The surface this nanobody covers on its target, a nitrite reductase from Pseudomonadota, is built mainly of strands, bordered by loops and helices. It mixes nonpolar side chains with charged ones.

Target sequence: MEWLALGSIEEIPALGGRYVDTPQGQIAILRNENDEIFAVSNRCPHRGGPLSEGFVSGKIVFCPLHNWQIDLEKGEAMAPDHGCVKTFPVKIEDQQVWLGLVGVTP

Starting binder sequence: AVQLQASGGGFVQPGGSLRLSCAASGFTSDYGAMNWFRQAPGKEREFVSEIGGLGGNTYYADSVKGRFTISRDNSKNTVYLQMNSLRAEDTATYYCAKLPLFRSRGGEPLYWGQGTQVTVSS

Co-folded model of the target and the binder:
């Protein structure tokens, strides 16, 4: 696994997110009200809506297409909905967002 | 200072080919996508093609699909646009641009190069 320095947390809107293009697809980088960062595939399980455009609160993102609630820690749609999204390791050091990717070599 | 230098434009007859280059300098290692846009006189600047930062997915405007090919040489920090089967309507100033790593749908490129003129005329 390789850690990639993506940029400052300030580039990610609170209660929302951005996406990054990687060899493993688009990854949503989401920021909640407490400046916690989550990384998930940028596709809602329902119809592939871009989760980077969803509203983020606590550990949940709301899909912009149909307001499905996605648990960002488990990578799962919350009941009564179903489906999974891939989660990615992410950490913050000195306001710097780092993303963990498998199979990426510098 | 960060710079993008577009080159390779010129005069060509319909059906001909050109290869544009966009050399980036002053950047640290960066996974941002790179784009080509074009603007004809009296028209709005339009998207032509995009390539992802790690040599990833490529995207093309419908008007150029099958005729233009974008590619990237990371060892030279250079992006290319191979333009085949050129038509009069491809006449424009072509610009390269680098997008921020953190993107939003409809996000703007942060860094622009100087344009290179492509003229397709019999």
């Amino acid at each position: 696994m390789e850690w990639l320095a993506l940029g400052s947390i300030e580039e990610i809107p609170a209660l929302g997110g951005r996406y990054v293009d990687t060899p493993q697809g688009q990854i949503a980088i989401l920021r909640n009200e407490n400046d916690e960062i989550f990384a998930v595939s940028n596709r809602c399980p329902h119809r592939g809506g871009p989760l980077s455009e969803g509203f983020v609160s606590g550990k949940i993102v709301f899909c912009p297409l149909h307001n499905w609630q996605i648990d960002l820690e488990k990578g799962e749609a919350m009941a009564p909905d179903h489906g999974c999204v891939k989660t990615f390791p992410v950490k913050i050091e000195d306001q710097q967002v780092w993303l963990g990717l498998v199979g990426v070599t510098p | 200072a960060v710079q993008l230098q577009a080159s390779g434009g010129g005069f060509v007859q319909p059906g001909g080919s050109l290869r544009l280059s966009c050399a980036a300098s002053g950047f640290t290692s960066d996974y941002g996508a790179m784009n080509w846009f074009r603007q004809a006189p009296g028209k709005e600047r339009e998207f032509v093609s995009e390539i992802g930062g790690l040599g990833g997915n490529t995207y093309y405007a419908d008007s150029v699909k099958g005729r233009f090919t974008i590619s990237r040489d990371n060892s030279k920090n250079t992006v290319y646009l191979q333009m085949n089967s050129l038509r009069a309507e491809d006449t424009a100033t072509y610009y390269c641009a680098k997008l921020p790593l953190f993107r939003s749908r409809g996000g703007e490129p942060l860094y622009w190069g100087q344009g290179t003129q492509v003229t397709v005329s019999s």

All structures and outcomes here are computed predictions about the interface, not measurements. Numbering runs sequentially along each chain, without an antibody scheme. Mutations are always in the binder, and each design is made from and compared with the baseline, the best design so far.

## Design 1

Problem: Is predicted binding lower or higher after S104G?

Solution: Lower. In CDR3, S104 rests against target R18, whereas the glycine variant cannot be placed reliably. Glycine may make the loop too flexible.

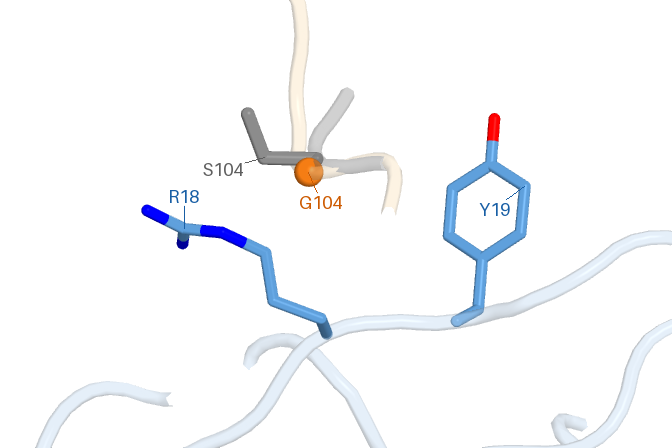
S104G beside target R18 and Y19, with the old side chain gray, the new orange and the target's residues blue. In every panel, a dashed line is a polar contact in that particular model; some don't hold up in repeat predictions, and the text doesn't count them.

## Design 2

Problem: Does R103K favour binding or disfavour it?

Solution: The prediction disfavours it. R103 in CDR3 lies against target Y19, hydrogen-bonds to it backbone to backbone, and forms a salt bridge with target D21. The lysine variant's placement is uncertain. Positive charge alone seems insufficient, so arginine's reach and flat guanidinium group may matter.

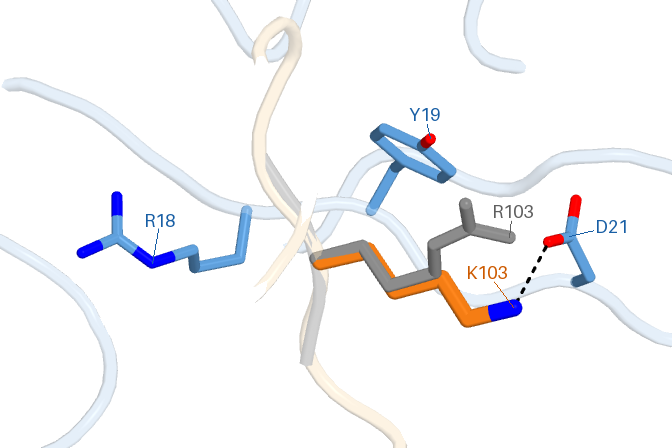
R103K with target R18, Y19 and D21.

## Design 3

Problem: What would you expect from R103L?

Solution: Expect weaker binding. No dependable binding arrangement emerges, but leucine, being nonpolar, cannot replace the salt bridge to target D21.

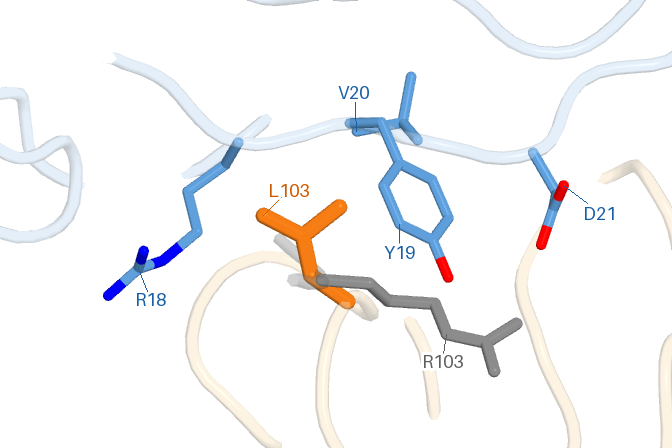
R103L near target Y19, V20 and D21.

## Design 4

Problem: After G55T, does the nanobody bind more or less avidly?

Solution: More avidly, by prediction. G55 in CDR2 has no consistent partner, while threonine reaches target D21 and T22, probably filling unused space where the strand meets a loop. G55T enters the baseline.

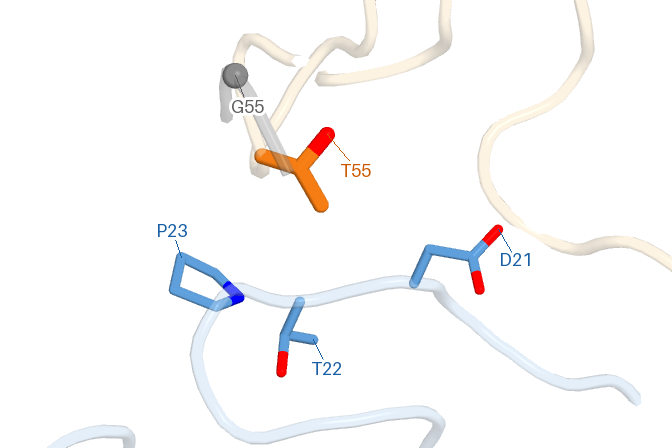
G55T with target D21, T22 and P23.

## Design 5

Problem: Does T55V/F102N lower or raise predicted binding?

Solution: It lowers it greatly. T55 contacts target D21 and T22, and F102 in CDR3 nestles among target L6, G7, E11, I12, R18, V20 and I29. The variant's contacts are uncertain. Polar asparagine probably suits this largely hydrophobic patch poorly, though losing threonine's hydroxyl could also contribute.

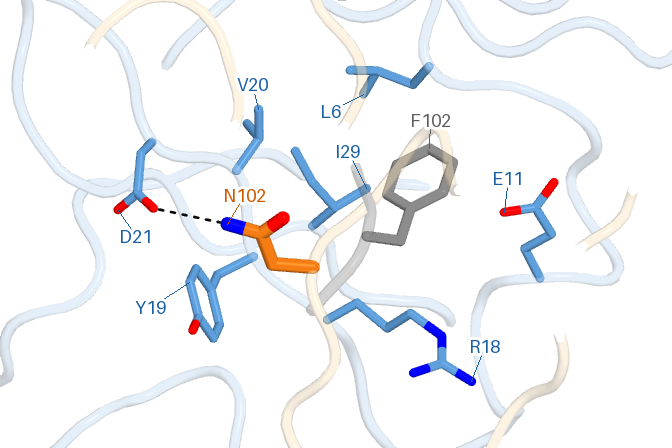
F102N among target residues including L6, V20 and I29.

## Design 6

Problem: Is binding favoured or disfavoured by L101R/R105D?

Solution: Disfavoured, as modelled. At CDR3 position 101, arginine keeps target L6 and hydrogen-bonds to the A5 and L6 backbone, but loses V20. Binder Y31 also loses target L4. D105 stays against target P50 and E53 and adds a backbone hydrogen bond to E53, yet brings two negative charges together. Repulsion and lost packing may outweigh the new bonds.

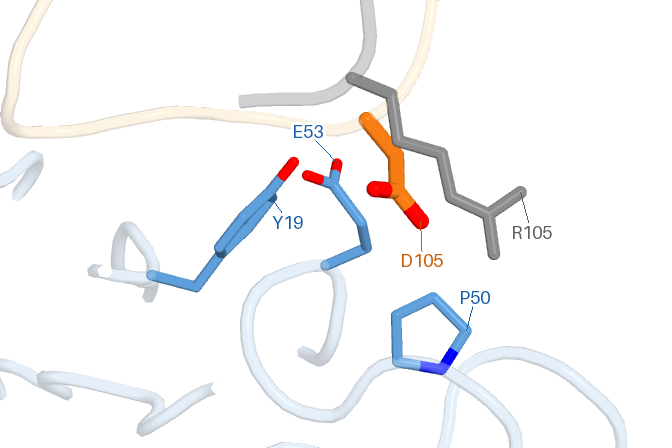
R105D with target Y19, P50 and E53.

## Design 7

Problem: What should happen to binding with F102L?

Solution: Expect stronger binding, probably. Leucine keeps target L6, E11, R18 and I29 while giving up G7, I12 and V20. Elsewhere, T55 gains target P23, L101 gains target L4, and R105 trades contact with target P50 for a salt bridge to E53. The smaller side chain may let its neighbours settle closer. F102L joins G55T in the baseline.

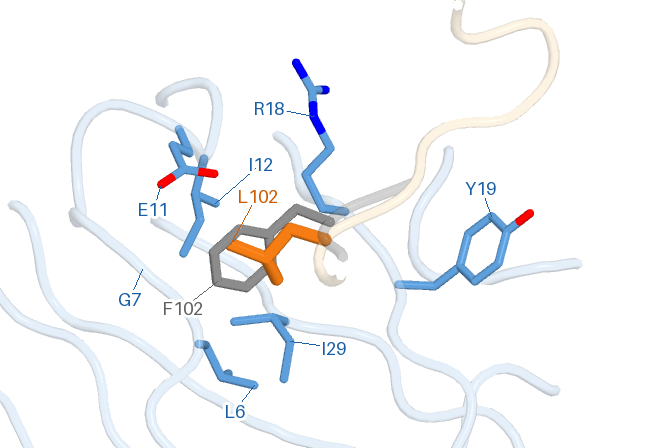
F102L amid target L6, E11, R18 and I29.

## Design 8

Problem: With L54P/L102F, is binding more or less avid?

Solution: Far less avid, the prediction suggests. L54 in CDR2 touches target L4 and T22, and L102 occupies the hydrophobic patch, but the variant has no trustworthy placement. Phenylalanine reverses the previous gain, and proline may additionally distort CDR2.

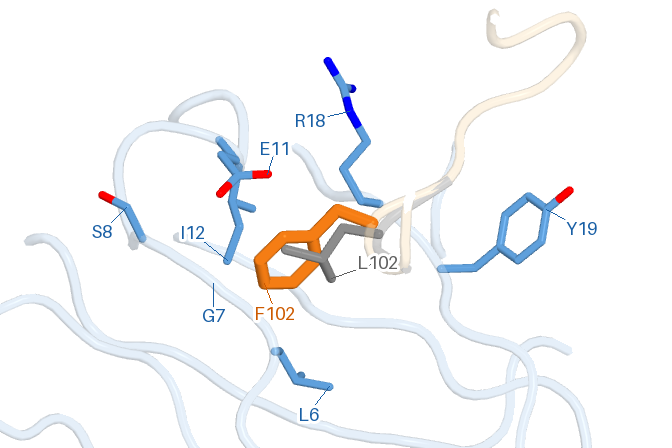
L102F near target L6, E11, I12 and R18.

## Design 9

Problem: Is computed binding lower or higher after T55G?

Solution: Lower. Threonine meets target D21, T22 and P23, whereas glycine only grazes P23. This mirrors design 4 and supports the value of a side chain here.

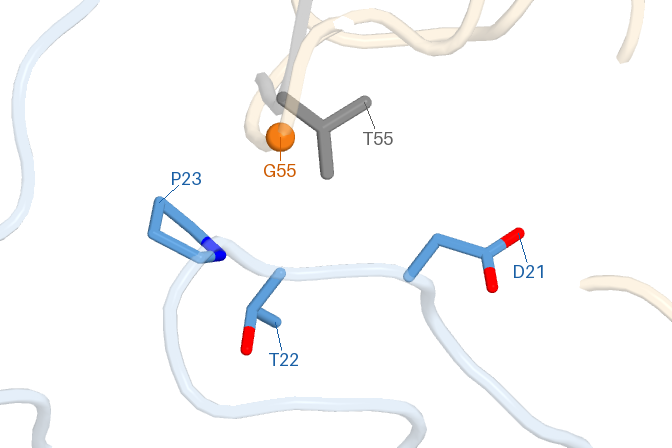
T55G with target D21, T22 and P23.

## Design 10

Problem: Does R103S work for binding or against it?

Solution: Strongly against it, by prediction. How this variant sits is unresolved, but serine is short and uncharged, and probably replaces neither arginine's packing against target Y19 nor its pairing with D21.

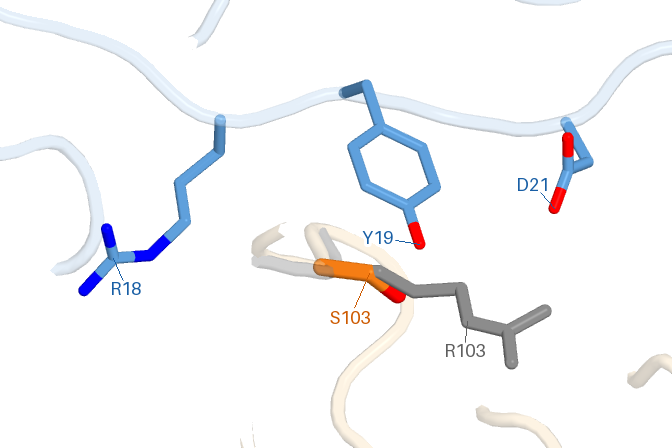
R103S with target R18, Y19 and D21.

## Design 11

Problem: What would you expect if S104W/L110K were applied?

Solution: Expect stronger binding. Tryptophan, like serine, contacts target R18, and its broad ring could offer a cation–π interaction. Position 110 in CDR3 has no lasting target contact before or after, though neither mutation is tested alone. Both join the baseline.

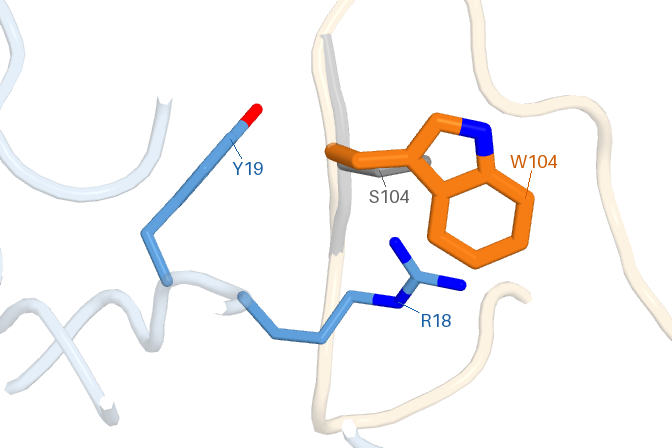
S104W beside target R18 and Y19.

## Design 12

Problem: After R103M/W104D, is the target held more or less avidly?

Solution: Less avidly, as computed. Methionine preserves the backbone bond and packing with target Y19 but loses the D21 salt bridge. Aspartate still touches target R18, without forming a salt bridge. Either the lost charge pair or the lost ring could be responsible.

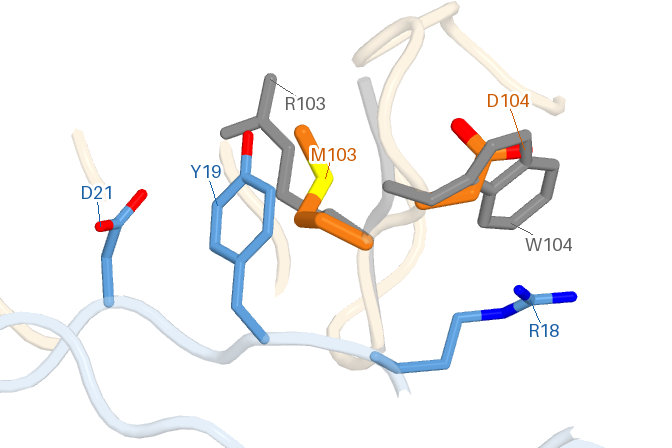
R103M/W104D with target R18, Y19 and D21.

## Design 13

Problem: Is predicted binding lower or higher after L101F?

Solution: Neither; it is essentially the same. Phenylalanine keeps target L6 and V20 but loses L4. Binder L54 swaps target L4 for P23, and L102 gains target V20. These shifts may cancel out, and the baseline keeps L101.

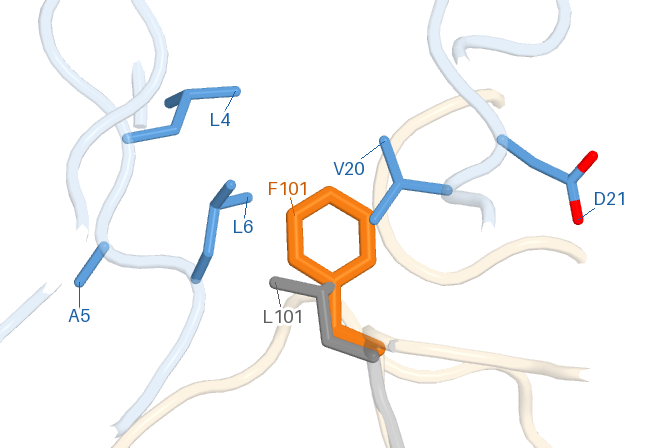
L101F near target L4, L6 and V20.

## Design 14

Problem: Does R103Y favour binding or disfavour it?

Solution: The prediction strongly disfavours it. Tyrosine retains both interactions with target Y19, but the D21 salt bridge disappears and binder L102 loses target E11. The backbone bond and packing apparently cannot compensate, although the contacts do not fully explain so large a drop.

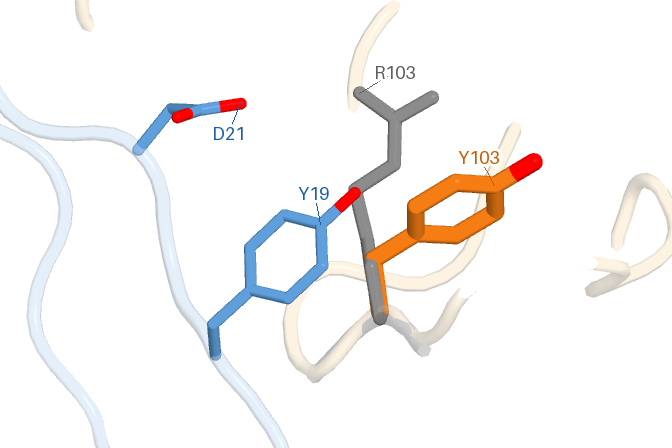
R103Y with target Y19 and D21.

## Design 15

Problem: What is the likely effect of T55L/L102Y?

Solution: Expect much weaker binding. In the baseline, T55 meets target D21, T22 and P23, while L102 meets target L6, E11, I12, R18 and I29. The variant cannot be positioned with confidence. Both replacements are bulkier, so crowding at either site is plausible.

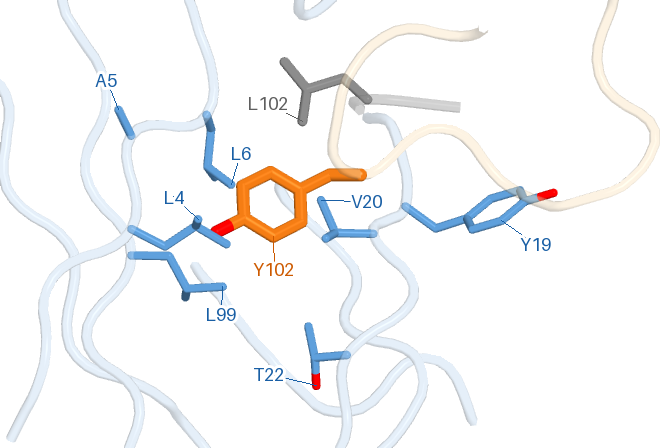
L102Y, laid onto the baseline's pose, near target L4, L6, Y19 and V20.

## Design 16

Problem: Does L101M/R103N make binding more or less avid?

Solution: Less avid, as modelled. Methionine keeps leucine's contacts with target L4, L6 and V20, and binder L102 gains target G7. Asparagine maintains the interactions with target Y19 but not the D21 salt bridge. That loss is a plausible cause, though methionine's effect is not separated.

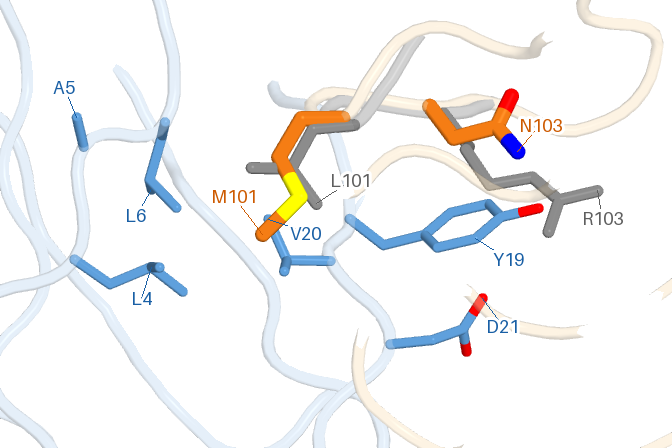
L101M/R103N near target L4, L6, Y19, V20 and D21.

## Design 17

Problem: Does predicted binding fall or rise with T55S/R103M?

Solution: It falls. Serine keeps target D21 and T22 and adds a hydrogen bond to D21, but loses P23. Methionine holds target Y19 without the salt bridge. Binder L54 and L102 also lose target L4 and I29, respectively. The new bond seems too little to offset these losses.

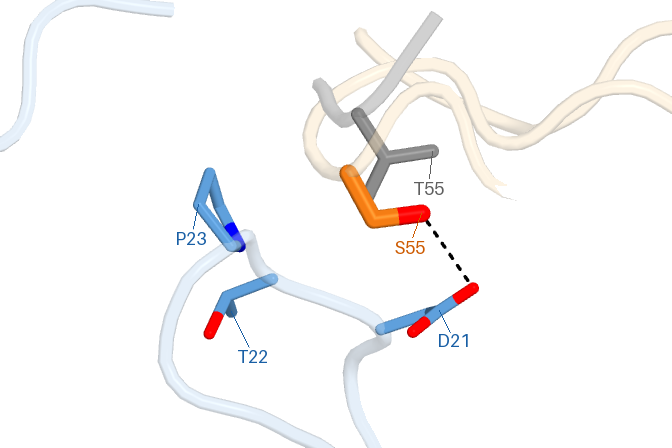
T55S with target D21, T22 and P23.

## What this target wants

The best of the series is design 11, carrying G55T/F102L/S104W/L110K. It is predicted to bind far better than the start, with moderate confidence in the modelled interface.

Final binder sequence: AVQLQASGGGFVQPGGSLRLSCAASGFTSDYGAMNWFRQAPGKEREFVSEIGGLTGNTYYADSVKGRFTISRDNSKNTVYLQMNSLRAEDTATYYCAKLPLLRWRGGEPKYWGQGTQVTVSS

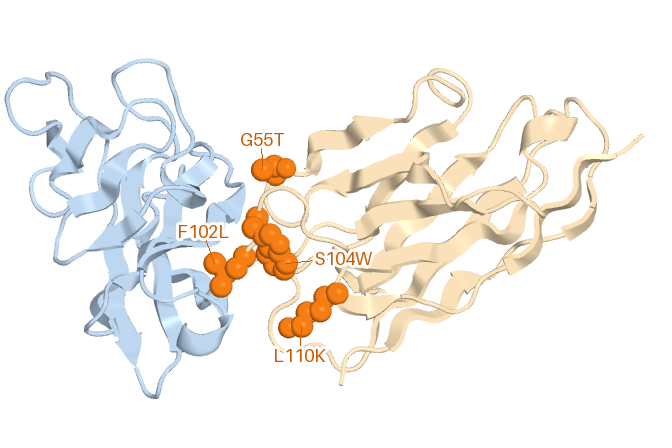
The final complex, with the target pale blue, the binder pale orange and side chains that differ from the start as orange spheres.

The predictions favour an interface carried by CDR3. Arginine at 103 pairs with the backbone of target Y19 and the charge of D21, and it outranks every replacement tried. Position 102 prefers leucine to phenylalanine in the patch around target L6 and I29, while 101 accepts either beside target L6 and V20. Tryptophan at 104 against target R18 is favoured, at least together with K110, and arginine at 105 complements target E53.

In support, the predictions favour a compact threonine at 55 against target D21 to P23, with binder L54 and CDR1's Y31 covering target L4. They argue against glycine at 55 or 104. On the less certain evidence of paired mutations, they also discourage proline at 54, asparagine or tyrosine at 102, arginine at 101 and a negative charge facing target E53.